# Single-residue changes in a nanobody designed against bacterial peptide deformylase

Target, bacterial peptide deformylase: MPKRSTHGHTAHTAHLGHTLRTDAPTGAPRSDTFRALSLGKVLTHPDPRLQGASVELDPCARFVVALAELLVTTMRVSPACIGLAAPQIGEPSRVFCMDVTGHRQAQSCAGLVVMVNPKIVERRGHTRMREGCLSVPDLTGNVVRAREVVVEGYEPGTGKLLRVEADAMEARCLQHEIDHLDGMLFVDRVMYPERELFARKTYA

Starting nanobody binder (both chains are numbered sequentially): QVQLVESGGGLVRTGGSLRLSCAASGSILDGSHFKWYRQAPGLQREWIATIFSPDITLYASSVEGRFTGSRENEETVYLYLNNLEPEDTAVYYCEVIDLIPDRSYWGQGTQVTVSS

All structures and statements about binding below come from computed predictions of the interface, and none was measured.

## 1. D102N

The starting design served as the first template. Its D102, in CDR3, formed a salt bridge with target R189. Carrying D102N, the binder was predicted to be severely impaired in binding relative to the template. The mutant could not be placed reliably on the target and was discarded. Asparagine resembles aspartate in shape but is neutral, which suggested that the negative charge facing R189 mattered.

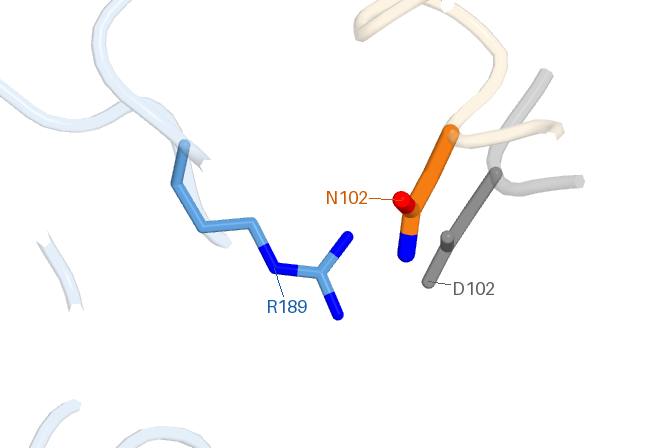
D102N is shown with target R189, with the old side chain in gray, the new one in orange and target residues in blue. These views use one predicted model apiece and draw its polar contacts as dashes; the description keeps to bonds found in a majority of the models.

## 2. S104R

Binder S104, in CDR3, had no persistent contact with the target. S104R was a large predicted gain for binding and became the template. The arginine hydrogen-bonded to the backbone of target D182 and packed against target M184. The pose also shifted, and binder Y37 gained a hydrogen bond to the backbone of target Q51. The long side chain probably reached a surface inaccessible to serine, although the repositioning may have contributed.

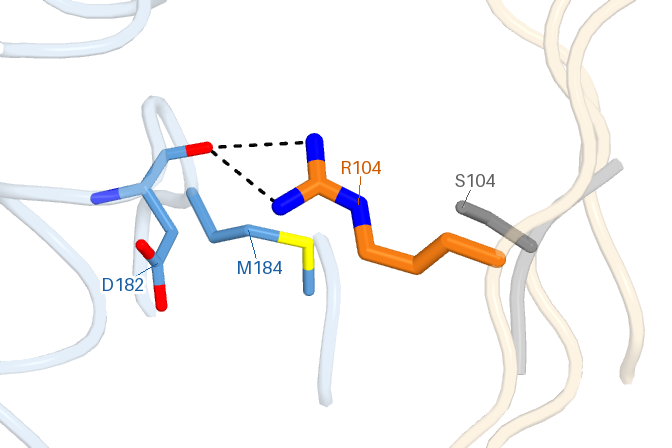
S104R is shown with target D182 and M184.

## 3. P54S

Binder P54, in CDR2, made no stable contact with the target. Following P54S, the complex showed greatly impaired binding in the prediction. No dependable binding mode emerged, and the template was retained. Direct contacts did not explain the loss. Proline restricts the backbone and may have held the loop in a shape that presented its neighbours to the target.

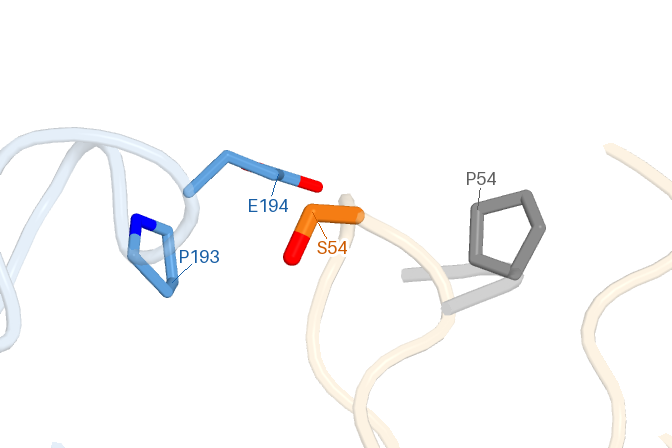
P54S is overlaid on the earlier design's pose, with target P193 and E194.

## 4. I56V

Binder I56, in CDR2, rested against target P193 and E194. The I56V mutation sharply compromised predicted affinity and was not kept. Valine still touched E194 but no longer reached P193, and a hydrogen bond that binder H33 made to target D188 in the template disappeared. Isoleucine's extra carbon was probably needed to meet the nonpolar proline ring and seat this side of the binder.

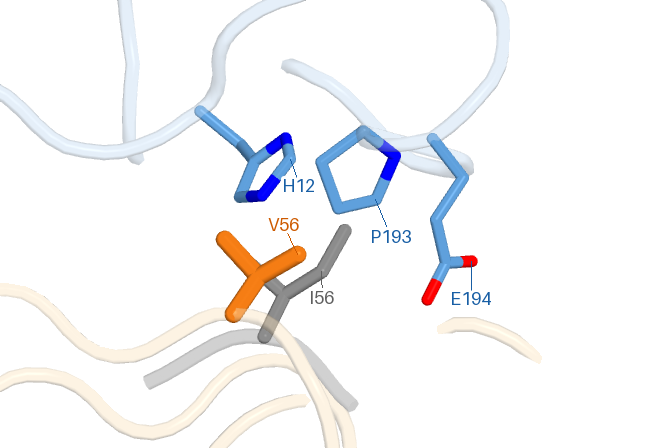
I56V is shown with target H12, P193 and E194.

## 5. R104A

Binder R104 hydrogen-bonded to the backbone of target D182 and lay against target M184. Versus the template, R104A was predicted to bind far worse, so arginine stayed. Alanine made no lasting contact. Binder W47 gained packing with target P46, but the hydrogen bonds from binder H33 to target D188 and from binder Y37 to target Q51 were lost. As with serine, a short side chain appeared unable to anchor this edge of the interface.

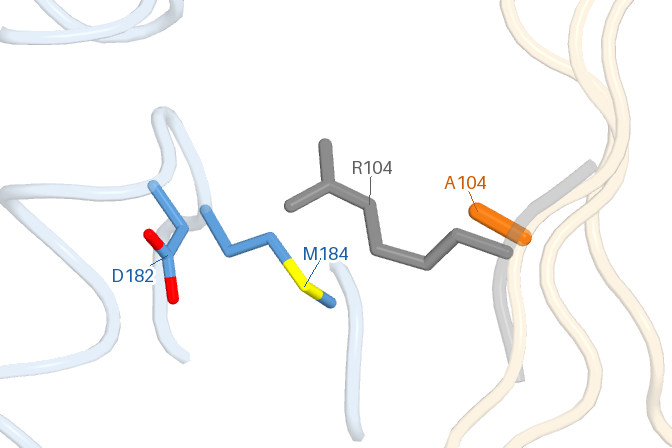
R104A is shown with target D182 and M184.

## 6. L99A

Binder L99, in CDR3, packed against target R189 and M191. Swapping in alanine left the nanobody a weaker predicted binder, and the change was dropped. A99 kept the contact with R189 but lost M191, while binder I100 picked up target V144. That addition evidently did not make up for the reduced hydrophobic contact with the methionine.

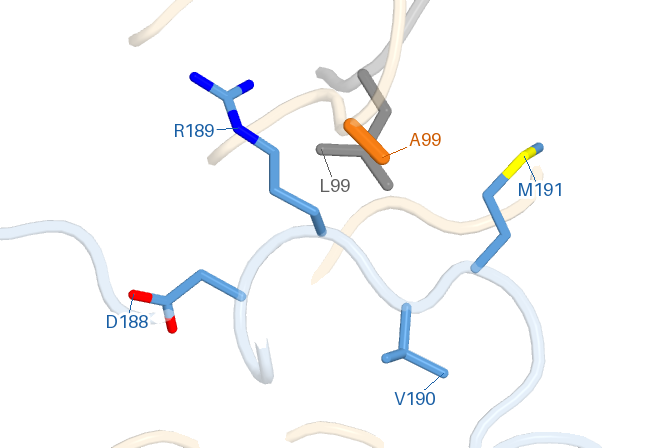
L99A is shown with target D188, R189, V190 and M191.

## 7. H33Y

Binder H33, in CDR1, both packed against and hydrogen-bonded to target D188. Carrying H33Y, the binder was heavily impaired in predicted binding compared with the template, which was kept. The mutant's position on the target was uncertain. Tyrosine can also donate a hydrogen bond, but its greater length probably put the donor in the wrong place or crowded the site.

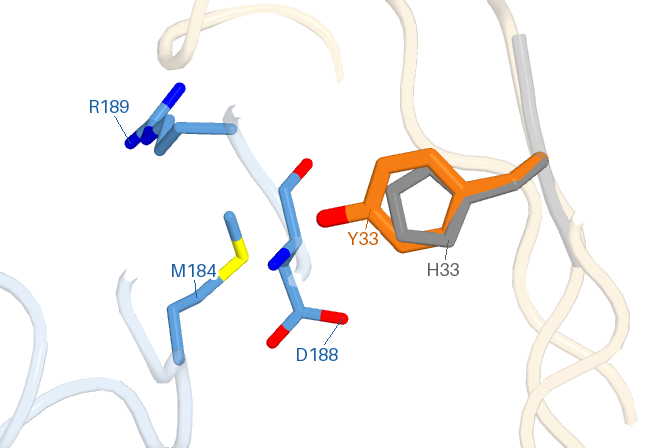
H33Y is overlaid on the earlier design's pose, with target M184, D188 and R189.

## 8. T57V

Binder T57, in CDR2, had no consistent contact with the target. T57V was a predicted gain for binding and was carried forward as the template. Valine made no direct contact either, although binder W47 now packed against target P46. Replacing a hydroxyl with a methyl group may have adjusted the local conformation, but the contacts gave no firm explanation.

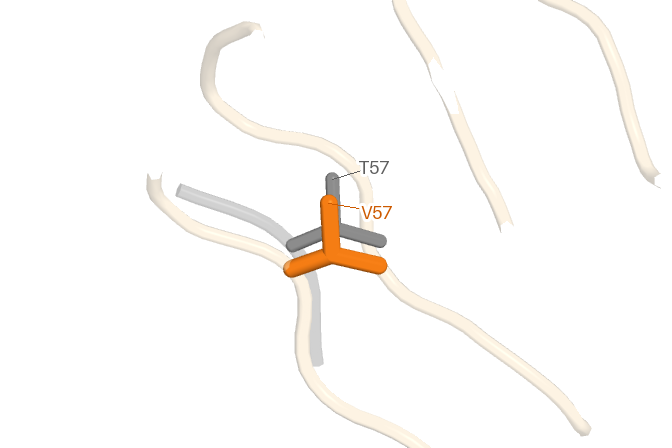
T57V is shown with no target residue close enough to be drawn.

## 9. L99D

Binder L99 lay against target R189 and M191. Following L99D, the modelled complex showed severely impaired binding. The mutant lacked a credible docked arrangement and was discarded. Although aspartate could in principle pair with R189, it offers little nonpolar surface and is costly to remove from water. Together with L99A, this suggested that the site called for hydrophobic bulk.

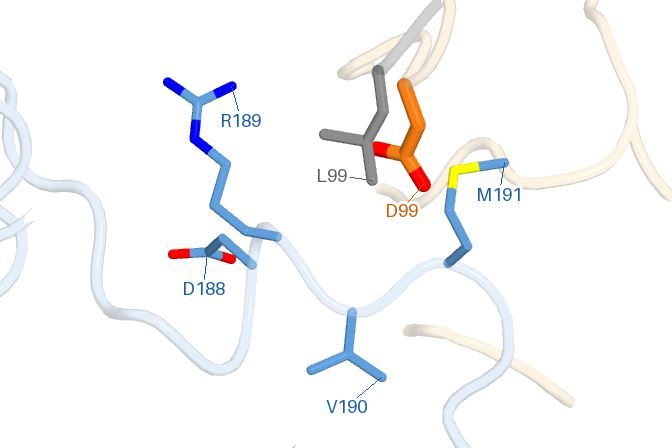
L99D is overlaid on the earlier design's pose, with target D188, R189, V190 and M191.

## 10. R104E

Binder R104 contacted target M184 and the backbone of target D182. The R104E mutation greatly compromised computed affinity. No reliable pose was obtained, and arginine was again retained. Glutamate cannot donate a hydrogen bond to a backbone carbonyl, and it would bring negative charge near the acidic D182. The residues tried here pointed to a need for both reach and a hydrogen-bond donor.

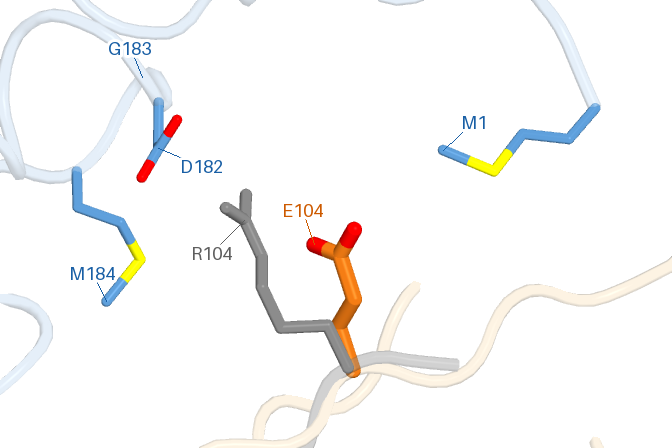
R104E is shown with target M1, D182, G183 and M184.

## 11. H33P

Binder H33 sat against target D188 and formed a hydrogen bond with it. Versus the template, H33P was expected to bind much worse and was not adopted. Its placement on the target remained unresolved. Proline has no donor for D188 and may also have distorted CDR1. Since tyrosine had fared poorly too, histidine's particular size and donor geometry seemed important.

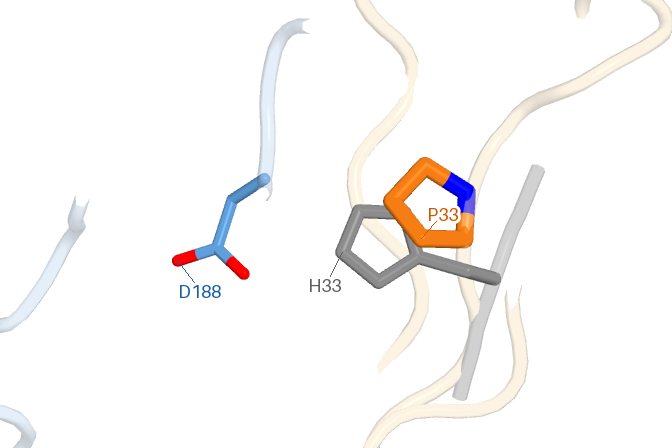
H33P is shown with target D188.

## 12. L58E

Binder L58, in CDR2, packed against target H45. Swapping in glutamate left the nanobody a far weaker predicted binder, so the template stood. E58 kept the packing and added a hydrogen bond to H45, but the bonds from binder H33 to target D188 and from binder Y37 to target Q51 were lost. A charge near the nonpolar target residues L139 and V187 was probably unfavorable, despite the new hydrogen bond.

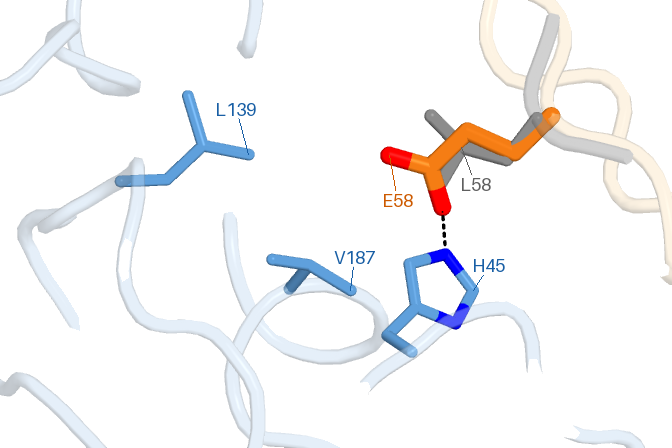
L58E is shown with target H45, L139 and V187.

## 13. L58F

The template still had L58 against target H45. Carrying L58F, the binder was improved in predicted binding, and this mutant became the template. Phenylalanine retained H45 and also reached target L139, although the backbone hydrogen bond between binder S61 and target P46 was lost. The larger ring probably filled this mostly hydrophobic patch better, consistent with the poor result for glutamate.

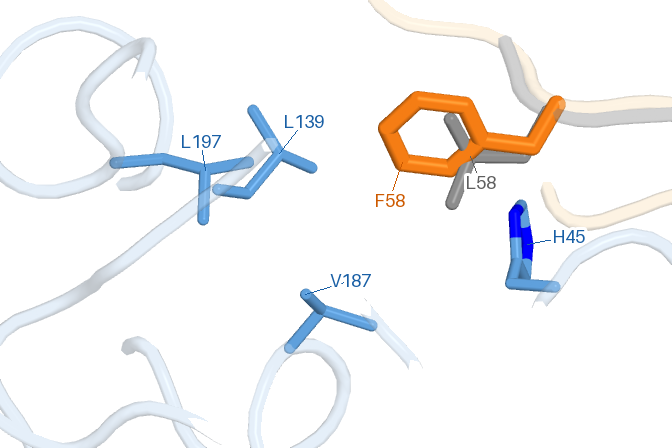
L58F is shown with target H45, L139, V187 and L197.

## 14. S53R

Binder S53, in CDR2, hydrogen-bonded to target E194. S53R was roughly binding-neutral in the prediction, and serine was kept. The arginine formed a salt bridge with target E194, hydrogen-bonded to the backbone of target M191 and packed against target P193. These contacts brought no clear benefit, perhaps because the cost of desolvating and ordering a flexible, charged side chain offset them.

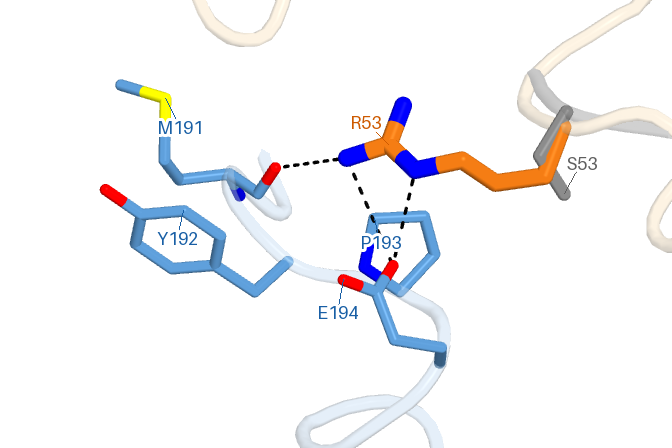
S53R is shown with target M191, Y192, P193 and E194.

## 15. Y59M

Binder Y59, in CDR2, only grazed target P46. Following Y59M, the complex showed improved predicted binding, and the mutant became the template. Methionine also made only marginal contact with P46. However, binder S61 regained its backbone hydrogen bond to that proline and packed against it, and binder W47 gained a hydrogen bond to target Q51, while binder F52 lost target V187. The benefit was probably indirect, with a more flexible side chain letting the neighbouring framework settle against the target.

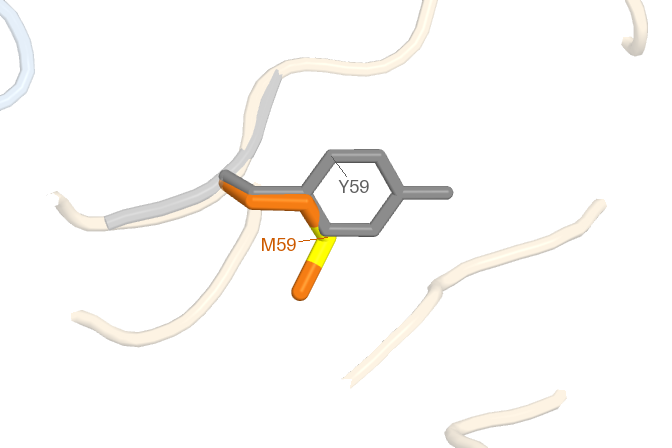
Y59M is shown with no target residue close enough to be drawn.

## 16. S53A

Binder S53 still formed its hydrogen bond with target E194. The S53A mutation largely spared predicted affinity, and the template was left as it was. Alanine had no persistent target contact. As neither removing the hydrogen bond nor adding a salt bridge made much difference, this position appeared to contribute little.

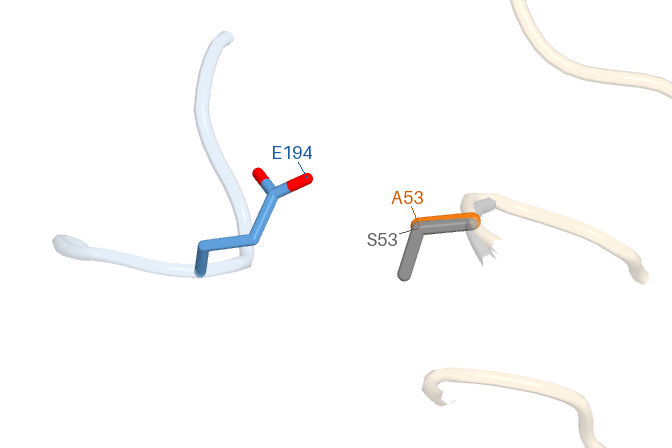
S53A is shown with target E194.

## 17. D30T

In the template, binder D30 of CDR1 packed against target Y192 and hydrogen-bonded to it. Versus the template, D30T was predicted to bind about equally well and was not carried forward. Threonine maintained neither contact. The interaction was probably dispensable, as polar contacts often are when water can replace them.

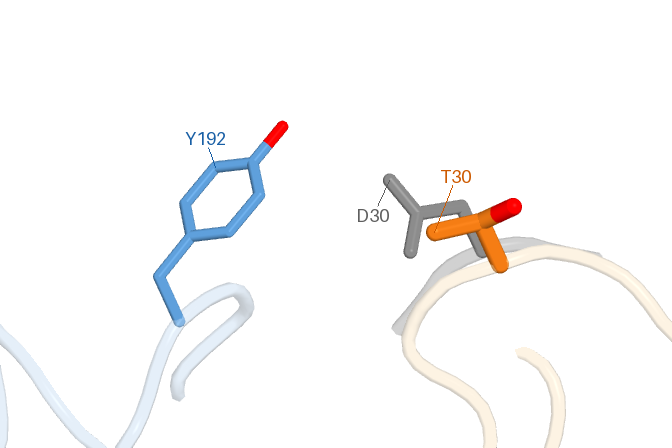
D30T is shown with target Y192.

## Final design and target preferences

The best design combined T57V, L58F, Y59M and S104R. It had a confidently modelled interface and was predicted to bind far better than the starting nanobody.

Final sequence: QVQLVESGGGLVRTGGSLRLSCAASGSILDGSHFKWYRQAPGLQREWIATIFSPDIVFMASSVEGRFTGSRENEETVYLYLNNLEPEDTAVYYCEVIDLIPDRRYWGQGTQVTVSS

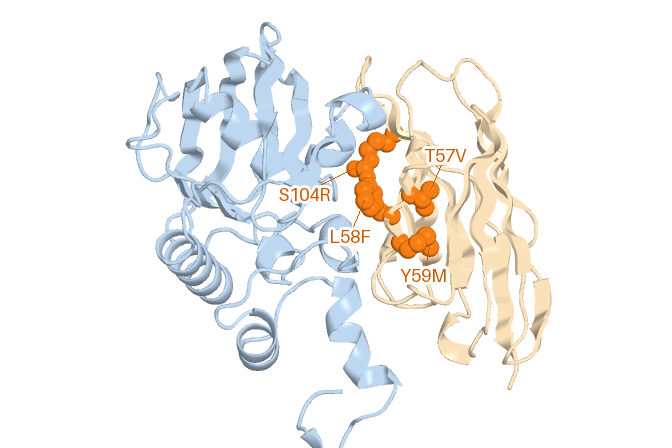
The whole final complex is shown with the target in pale blue, the binder in pale orange and the side chains that differ from the start as orange spheres.

The predictions favored specific polar partners along target residues 182 to 189. These were arginine at binder position 104 for the D182 backbone and M184, histidine at 33 for D188, and aspartate at 102 for R189. They also favored substantial hydrophobic side chains: leucine at binder position 99 against target R189 and M191, isoleucine at 56 against target P193, and phenylalanine at 58, which in the final model met target H45, L139 and L197.

Binder P54, V57 and M59 were preferred despite little or no direct contact, probably for conformational reasons, whereas positions 30 and 53 tolerated the changes tried. Binder K35, Y37, W47 and S61 contacted the target around P46, Q51 and D188 but were never varied, so their importance remained untested.

The predictions argued against shortening binder residues 56, 99 or 104, placing acidic side chains at 58, 99 or 104, neutralizing D102, and replacing H33 or P54. An added hydrogen bond or salt bridge was not in itself enough to improve predicted binding.